# Tuning a nanobody against a DUF3489 domain

The surface this nanobody covers spans parts of two helices and the loops beside them. Leucines, an alanine and a tyrosine offer places to pack, exposed backbone offers hydrogen bonds, and charged side chains lie among them. It belongs to a DUF3489 domain-containing protein from Rhodospirillales.

Target sequence: MAKATKKTSTNKSAARPKPAQKAGKQPTKAHPDKKSAQVLQLLRRPQGATISELSIATTWQPHSVRGFLSGTVKKRYGLKLTGEVVDGTRHYRVPA

Starting nanobody: EVQLVESGGGLVQAGGSLRLSCVASGITGGLELMAWYRQPPGNERDWVATIYGDNKNYADSVKGRFTVSRDNAKNTLYLQMNSLEPEDTATYYCWDPFRNIWGQGTLVTVSS

Backbone model:
């Protein structure tokens, strides 16, 4: 097996991860495009979305949601992310 | 219904330039947030650039070489790619994140 240990992500031969993917393409991590679109759709609602709503919709932990809002939505996409406190909870929005 | 169609890909030598186009049809307003992604052969789809209004952002690997722009009168998004390297070889896709619509892709091959 002199080979691929360096590169076979998929190394020791038998017990490779099973990347489920037969759907035409190999799976991307975290389906970033699908979950990104879900987050954006929720943020564009008139009432926006809370961290809890975004965490539930994406199945991400709250801190990962916050990182996505700051790193991807604000920095990568350049959107103006705003927040407003409603009944004690912050609701985040982007322009419609 | 909105559709996105990329064009402008092809074979180019390292150091060369290409301009990709992405034409949106079926859209009733101008383009809002648009992005370019690329998928190198055998790899995952990676972010390249995003434009929102006049705000443009780029992946570190393409900063200074690629420029995203758009022409709202033509509903067309562009990616000017300069100083191309073999590592830029990929299928390039445009994406409308708000509508979650992707184009079909255009292949760019950069030969050394």
């Amino acid at each position: 097996m002199a080979k691929a240990t360096k590169k076979t992500s998929t190394n020791k031969s038998a017990a490779r991860p099973k990347p489920a993917q037969k759907a035409g393409k190999q799976p991307t991590k975290a389906h970033p495009d699908k979950k990104s679109a879900q987050v954006l759709q929720l943020l564009r609602r008139p009432q926006g979305a809370t961290i809890s709503e975004l965490s539930i919709a994406t199945t991400w932990q709250p801190h990962s949601v916050r990182g996505f809002l700051s790193g991807t939505v604000k920095k990568r996409y350049g959107l103006k992310l705003t927040g407003e406190v409603v009944d004690g909870t912050r609701h985040y929005r982007v322009p419609a | 219904e909105v559709q996105l169609v990329e064009s402008g890909g092809g074979l180019v030598q390292a150091g060369g330039s290409l301009r990709l186009s992405c034409v949106a049809s079926g859209i009733t307003g101008g383009l809002e947030l648009m992005a370019w992604y690329r998928q190198p052969p055998g790899n995952e789809r990676d972010w390249v650039a995003t434009i929102y209004g006049d705000n443009k952002n780029y992946a570190d690997s393409v900063k200074g070489r690629f420029t995203v722009s758009r022409d709202n009168a033509k509903n067309t998004l562009y990616l000017q790619m300069n100083s191309l390297e073999p590592e830029d070889t990929a299928t390039y896709y445009c994406w409308d994140p708000f509508r979650n619509i992707w184009g079909q892709g255009t292949l760019v091959t950069v030969s050394s």

Numbering runs sequentially along each chain, with no antibody scheme. The structures here are computed rather than measured, so every effect on binding is a prediction too.

At the start, the binder's L33, Y52 and F98 all touch the target's L79, while its T50, N55 and N57 hydrogen-bond to the target backbone between K75 and G78. Each trial mutates the template, meaning the best design so far, and is judged against it.

## Trial 1: L33P

L33P, in CDR1, is predicted to destabilize the complex. The leucine rests against the target's Y77 and L79, while the proline variant finds no reliable pose. Proline has less reach and restricts the backbone, and either could be the cause.

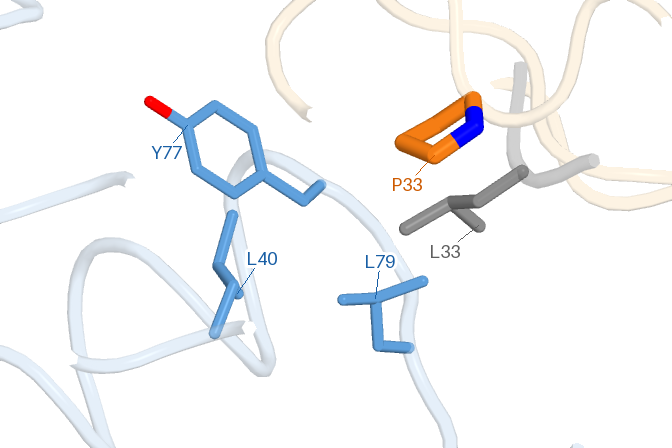
L33P beside target L40, Y77 and L79, with the old side chain in gray, the new one in orange and target residues in blue. Here and below, any dashes link polar atoms that lie close in one sampled model; a bond that most other predictions lack is treated as absent in the text.

## Trial 2: L33T + N57M

Together, L33T + N57M are predicted to destabilize the complex severely. Threonine is shorter and more polar than the CDR1 leucine. In CDR2, N57 touches the target's R76 and hydrogen-bonds to the K75 backbone, a bond methionine is poorly equipped to make. No dependable pose emerges, and the blame cannot be divided.

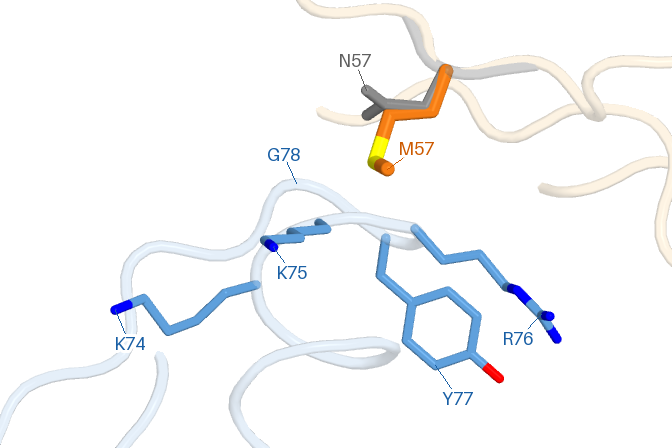
N57M near target K74 through G78, with the variant laid onto the earlier design's pose.

## Trial 3: N100Y

The CDR3 mutation N100Y is predicted to stabilize the complex. Asparagine touches the target's A37, whereas tyrosine lies against D33 and K34. The pose shifts, and the binder's W95 and W102 lose contact with D33, but the ring's broad surface seems to outweigh that loss. Y100 joins the template.

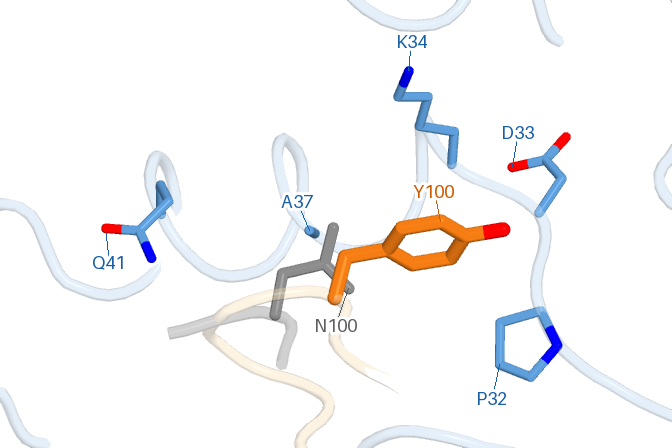
N100Y with target P32, D33, K34, A37 and Q41.

## Trial 4: Y52F + F98L

Strong destabilization is predicted for Y52F + F98L. In the template, Y52 of CDR2 meets the target's L79, and F98 of CDR3 spans L40, R44 and L79. The variant gives up a hydroxyl at one site and an aromatic ring at the other, and its placement becomes uncertain. Either loss could matter.

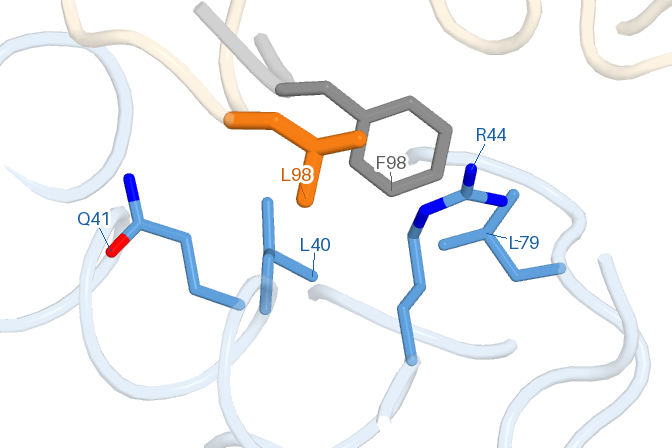
F98L among target L40, Q41, R44 and L79.

## Trial 5: G53R

With G53R in CDR2, the complex is predicted to become more stable. Glycine makes no lasting contact, but arginine reaches out to hydrogen-bond with the backbone of A96, the last residue of the target chain. A long hydrogen-bond donor plausibly suits this edge of the site. R53 is carried forward.

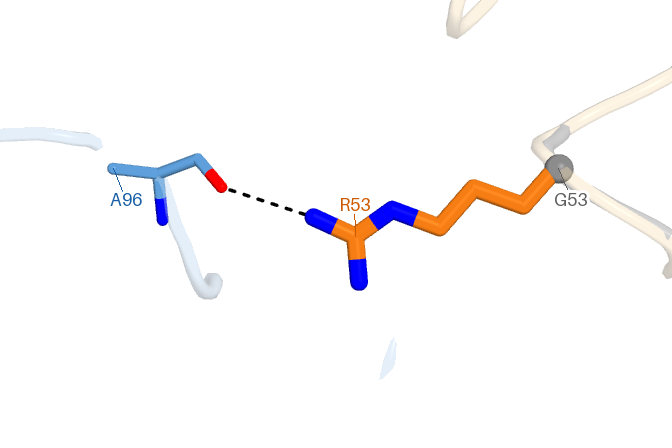
G53R and target A96, with the old binder laid onto the new pose.

## Trial 6: F98D

F98D is predicted to destabilize the complex. Aspartate forms a salt bridge with the target's R44, but gives up phenylalanine's packing against L40, R44 and L79. The charge pair apparently cannot pay for uncovering two leucines.

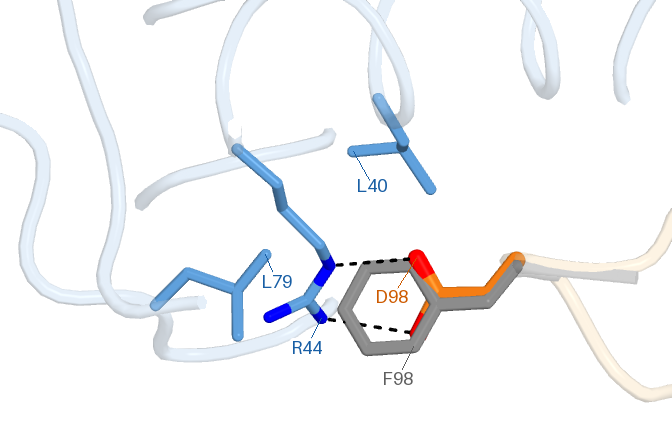
F98D facing target L40, R44 and L79.

## Trial 7: F98W

The prediction for F98W is a less stable complex. Tryptophan retains contact with the target's L40, R44 and L79, and its backbone adds a hydrogen bond to Q41. These contacts do not explain the result, though the larger ring may fit less comfortably.

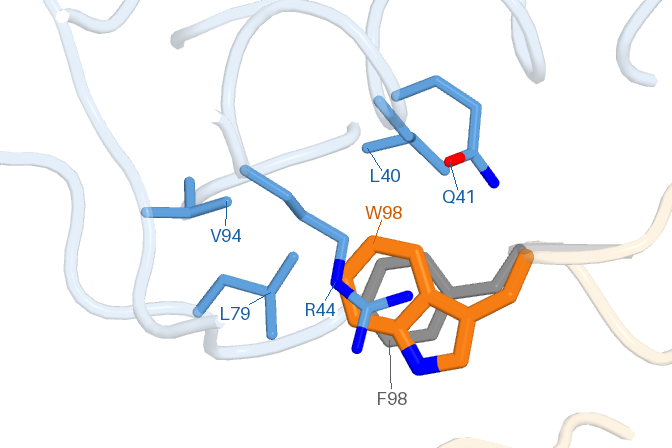
F98W with target L40, Q41, R44, L79 and V94.

## Trial 8: Y100H

Y100H is expected to destabilize the complex. In the current template, tyrosine covers the target's D33, K34 and A37. Histidine touches only A37, just as the original asparagine did, which suggests that the longer reach of tyrosine is useful here.

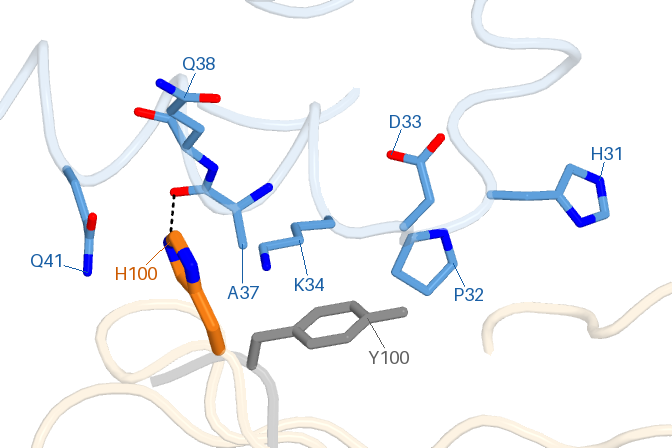
Y100H alongside target H31 through K34, A37, Q38 and Q41.

## Trial 9: L33R

A large loss of stability is predicted for L33R. Leucine sits against the target's Y77, and with arginine the binder has no convincing placement. A long, positively charged side chain is probably a poor match for a hydrophobic spot on a surface already rich in basic residues.

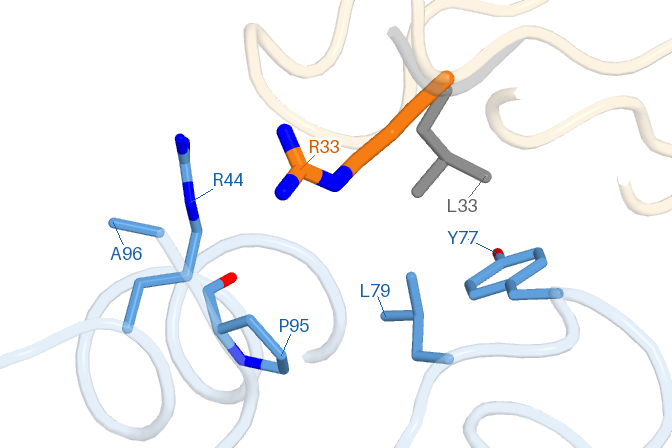
L33R near target R44, Y77, L79, P95 and A96, with the variant laid onto the earlier design's pose.

## Trial 10: Y52D

Y52D is predicted to destabilize the complex. Aspartate still touches the target's L79, as tyrosine does. Elsewhere, the binder's F98 gains a backbone hydrogen bond to target Q41, while its T50 stops packing against target R76. A carboxylate likely makes a poorer neighbor for leucine than a ring does.

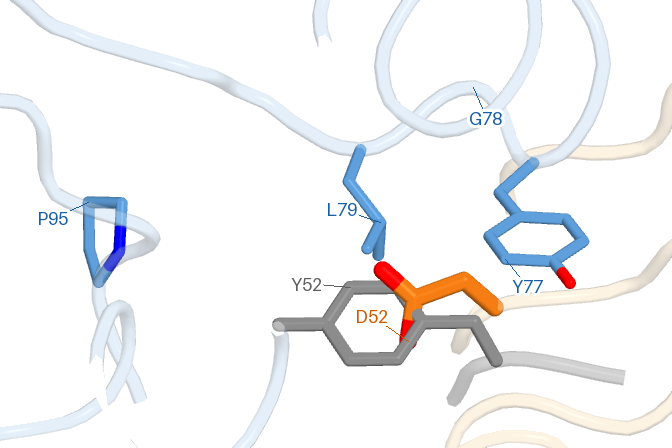
Y52D beside target Y77, G78, L79 and P95.

## Trial 11: E32V + N57E

The pair E32V + N57E is predicted to destabilize the complex greatly. At CDR1 position 32, neither the template's glutamate nor the new valine holds a steady contact. N57 by now only grazes the target's K75 through G78, and E57 settles against G78 without pairing with the nearby positive charges. Such modest contact changes leave the size of the loss unexplained.

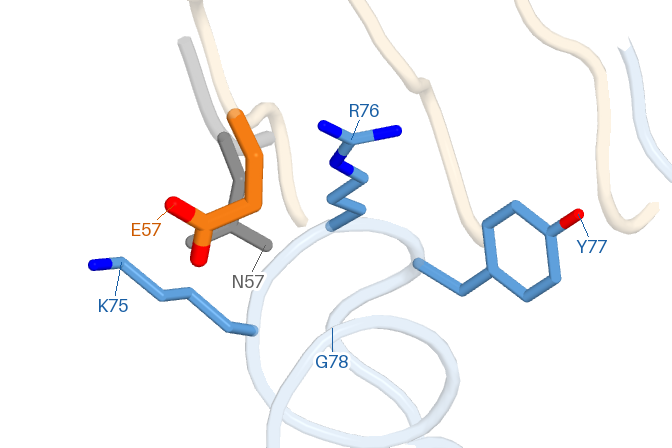
N57E along target K75, R76, Y77 and G78.

## Trial 12: P97F

For P97F, in CDR3, the prediction is a far less stable complex. Proline tucks against the target's Y77, while phenylalanine yields no trustworthy pose. The ring may be too bulky for this space, or may disturb the shape of the loop.

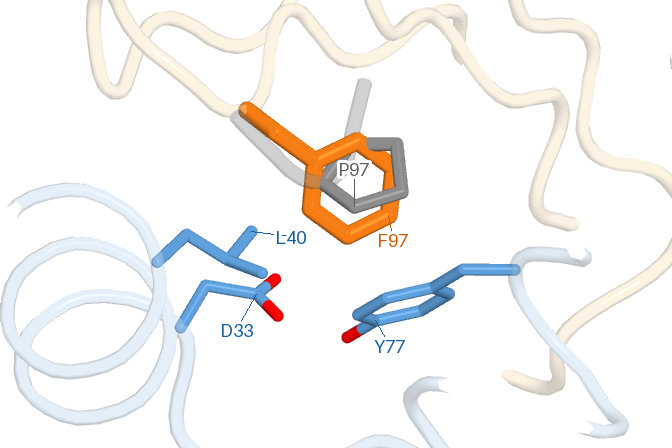
P97F with target D33, L40 and Y77.

## Trial 13: L33Y + N57I

L33Y + N57I is predicted to destabilize the complex markedly. A large ring replaces the leucine that meets the target's Y77, and a hydrophobic side chain replaces the asparagine skimming K75 through G78. The pose is left unresolved. Crowding at binder position 33 is plausible, but neither mutation is tested alone.

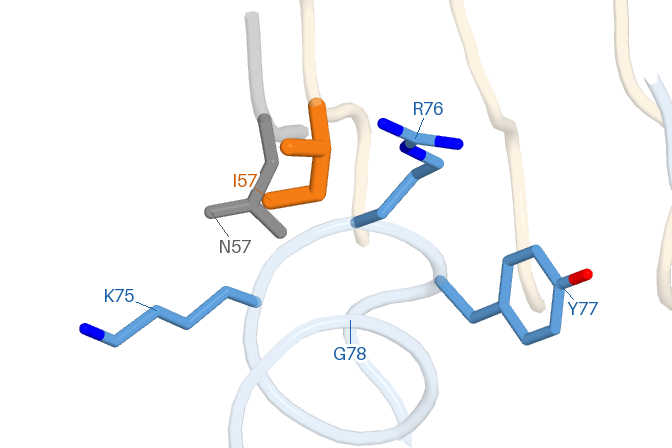
N57I next to target K75, R76, Y77 and G78.

## Trial 14: Y52H + P97V

Combining Y52H + P97V is predicted to stabilize the complex. The partners stay the same: histidine takes over tyrosine's contact with the target's L79, and valine takes over proline's contact with Y77. A compact ring or a more adaptable CDR3 might improve the fit, but the contacts do not show which. Both mutations enter the template.

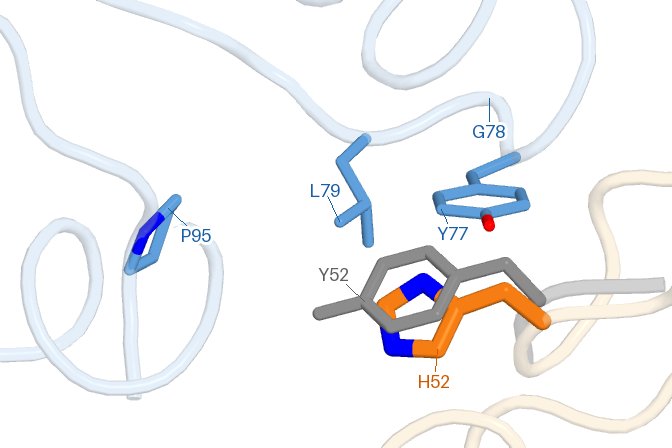
Y52H with target Y77, G78, L79 and P95.

## Trial 15: T50Y

T50Y, in CDR2, brings a predicted gain in stability. Threonine touches the target's R76 and Y77 and hydrogen-bonds to the R76 backbone. Tyrosine keeps that bond and the Y77 contact while extending to H31 and P32, so the benefit probably comes from bridging two parts of the site.

The pose shifts too. The binder's L33 trades target L79 for P32, and its framework W47 meets H31. Framework Y37 exchanges packing against H31 and P32 for a hydrogen bond to the P32 backbone. The template now includes Y50.

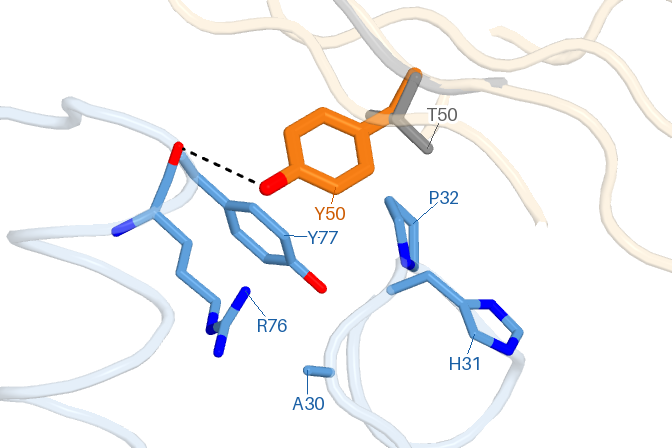
T50Y with target A30, H31, P32, R76 and Y77, with the old binder laid onto the new pose.

## Trial 16: V97A

V97A is predicted to destabilize the complex. In the template's new pose, valine nestles against the target's P32 and A37, whereas alanine only brushes A37 and L40. The binder shifts: its L33 returns from target P32 to L79, its W47 moves from H31 to R76, and its Y37 touches P32 without the hydrogen bond. Valine's two extra methyl groups seem to help hold the arrangement together.

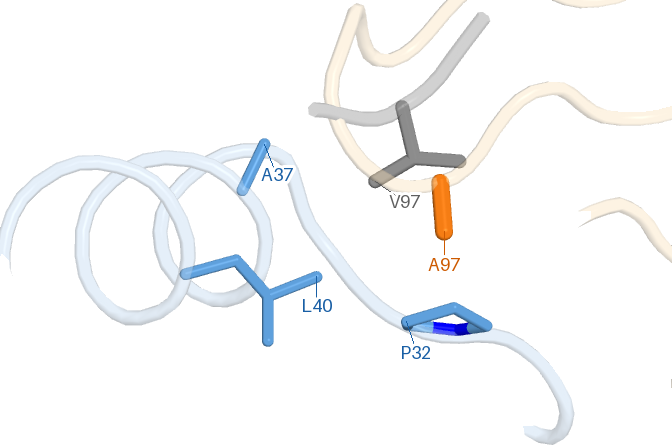
V97A near target P32, A37 and L40.

## Trial 17: L33V

Modeling L33V predicts a steep drop in stability. Leucine contacts both P32 and Y77 of the target, and valine leaves no well-defined pose. Both side chains are hydrophobic, so the likelier issue is shape: valine is shorter and branches closer to the backbone.

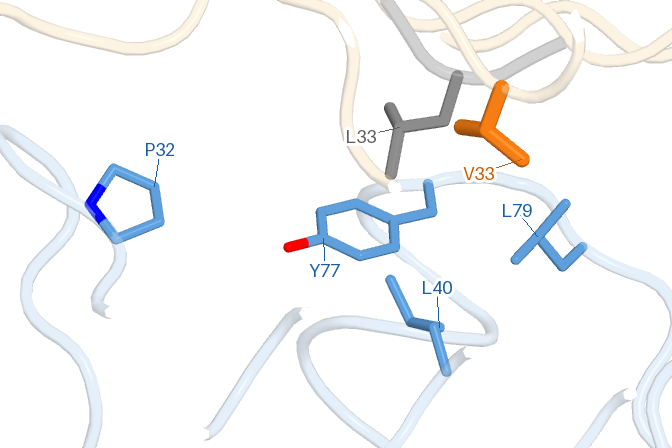
L33V among target P32, L40, Y77 and L79.

## Trial 18: F98Q

F98Q is predicted to destabilize the complex heavily. Phenylalanine packs against the target's L40, R44, L79 and V94, with a backbone hydrogen bond to Q41. The glutamine variant adopts a different pose altogether, where its backbone bonds to target Q61. This suggests that the ring helps anchor the binder at its site.

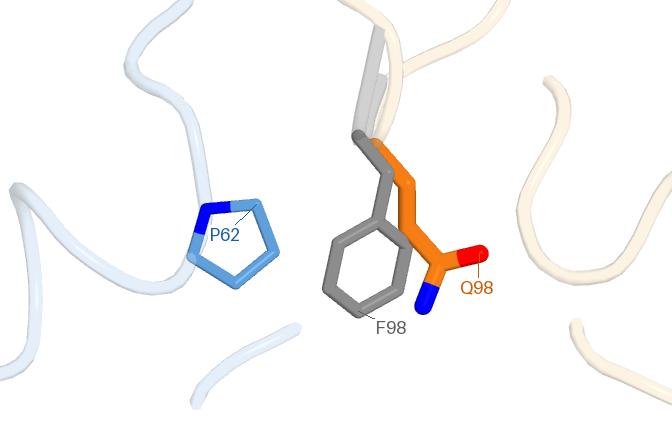
F98Q near target P62, with the old binder laid onto the new pose.

## Trial 19: L33V + V97A

In combination, L33V + V97A are predicted to destabilize the complex. V33 touches the target's Y77 and L79, where leucine touched P32 and Y77, and A97 meets Y77 in place of valine's P32 and A37. In the shifted pose, the binder's W47 and Y50 leave target H31, and its Y37 loses the bond to P32. New contacts form, including a hydrogen bond from binder N55 to the target's G78 backbone. The penalty is milder than for L33V alone, perhaps because alanine leaves room to resettle.

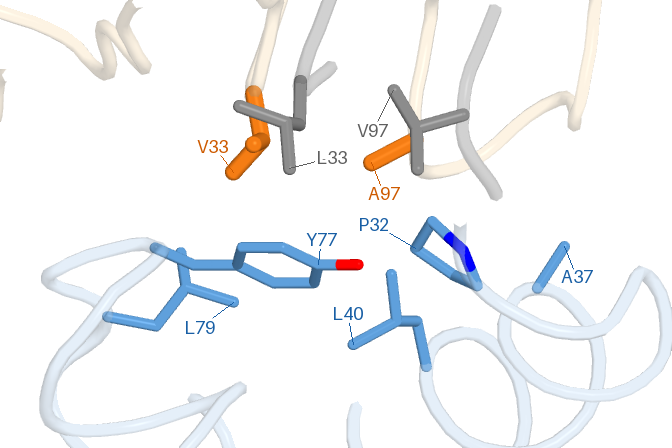
L33V + V97A with target P32, A37, L40, Y77 and L79.

## What this target wants

The best design is the template from trial 15, carrying T50Y + Y52H + G53R + P97V + N100Y. It is predicted to form a far more stable complex than the starting nanobody, with a confidently modeled interface.

Final nanobody: EVQLVESGGGLVQAGGSLRLSCVASGITGGLELMAWYRQPPGNERDWVAYIHRDNKNYADSVKGRFTVSRDNAKNTLYLQMNSLEPEDTATYYCWDVFRYIWGQGTLVTVSS

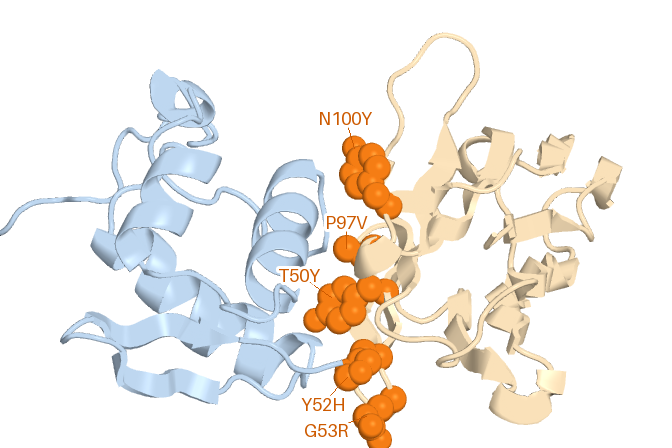
The whole final complex, with the target in pale blue, the binder in pale orange and side chains that differ from the start as orange spheres.

The predictions favor closely fitted hydrophobic side chains at the center. The binder's F98 covers the target's L40, R44, L79 and V94, and its L33 meets P32 and Y77. No replacement tried at either position improves on them. Binder position 97 suits a modest side chain such as valine, packed against target P32 and A37.

Around that center, the models favor rings and hydrogen bonds to the target backbone. The binder's Y50 links target H31 and P32 to R76 and Y77. Its H52, which arrived together with V97, touches L79 and bonds to the Y77 backbone. Binder Y37 and N55 bond to the backbones of P32 and R76, respectively, and binder E32 pairs with target R44. Tyrosine at 100 and arginine at 53 are also favored, although in the final model Y100 touches only target A37 and R53 has no steady contact.

The predictions argue against changing the size or polarity of the binder's L33 and F98, placing an acid at 52, or using phenylalanine or alanine at 97. Position 57 remains unsettled, since it only ever changes alongside another mutation. A new salt bridge or hydrogen bond is no guarantee of progress here, particularly when it comes at the expense of packing.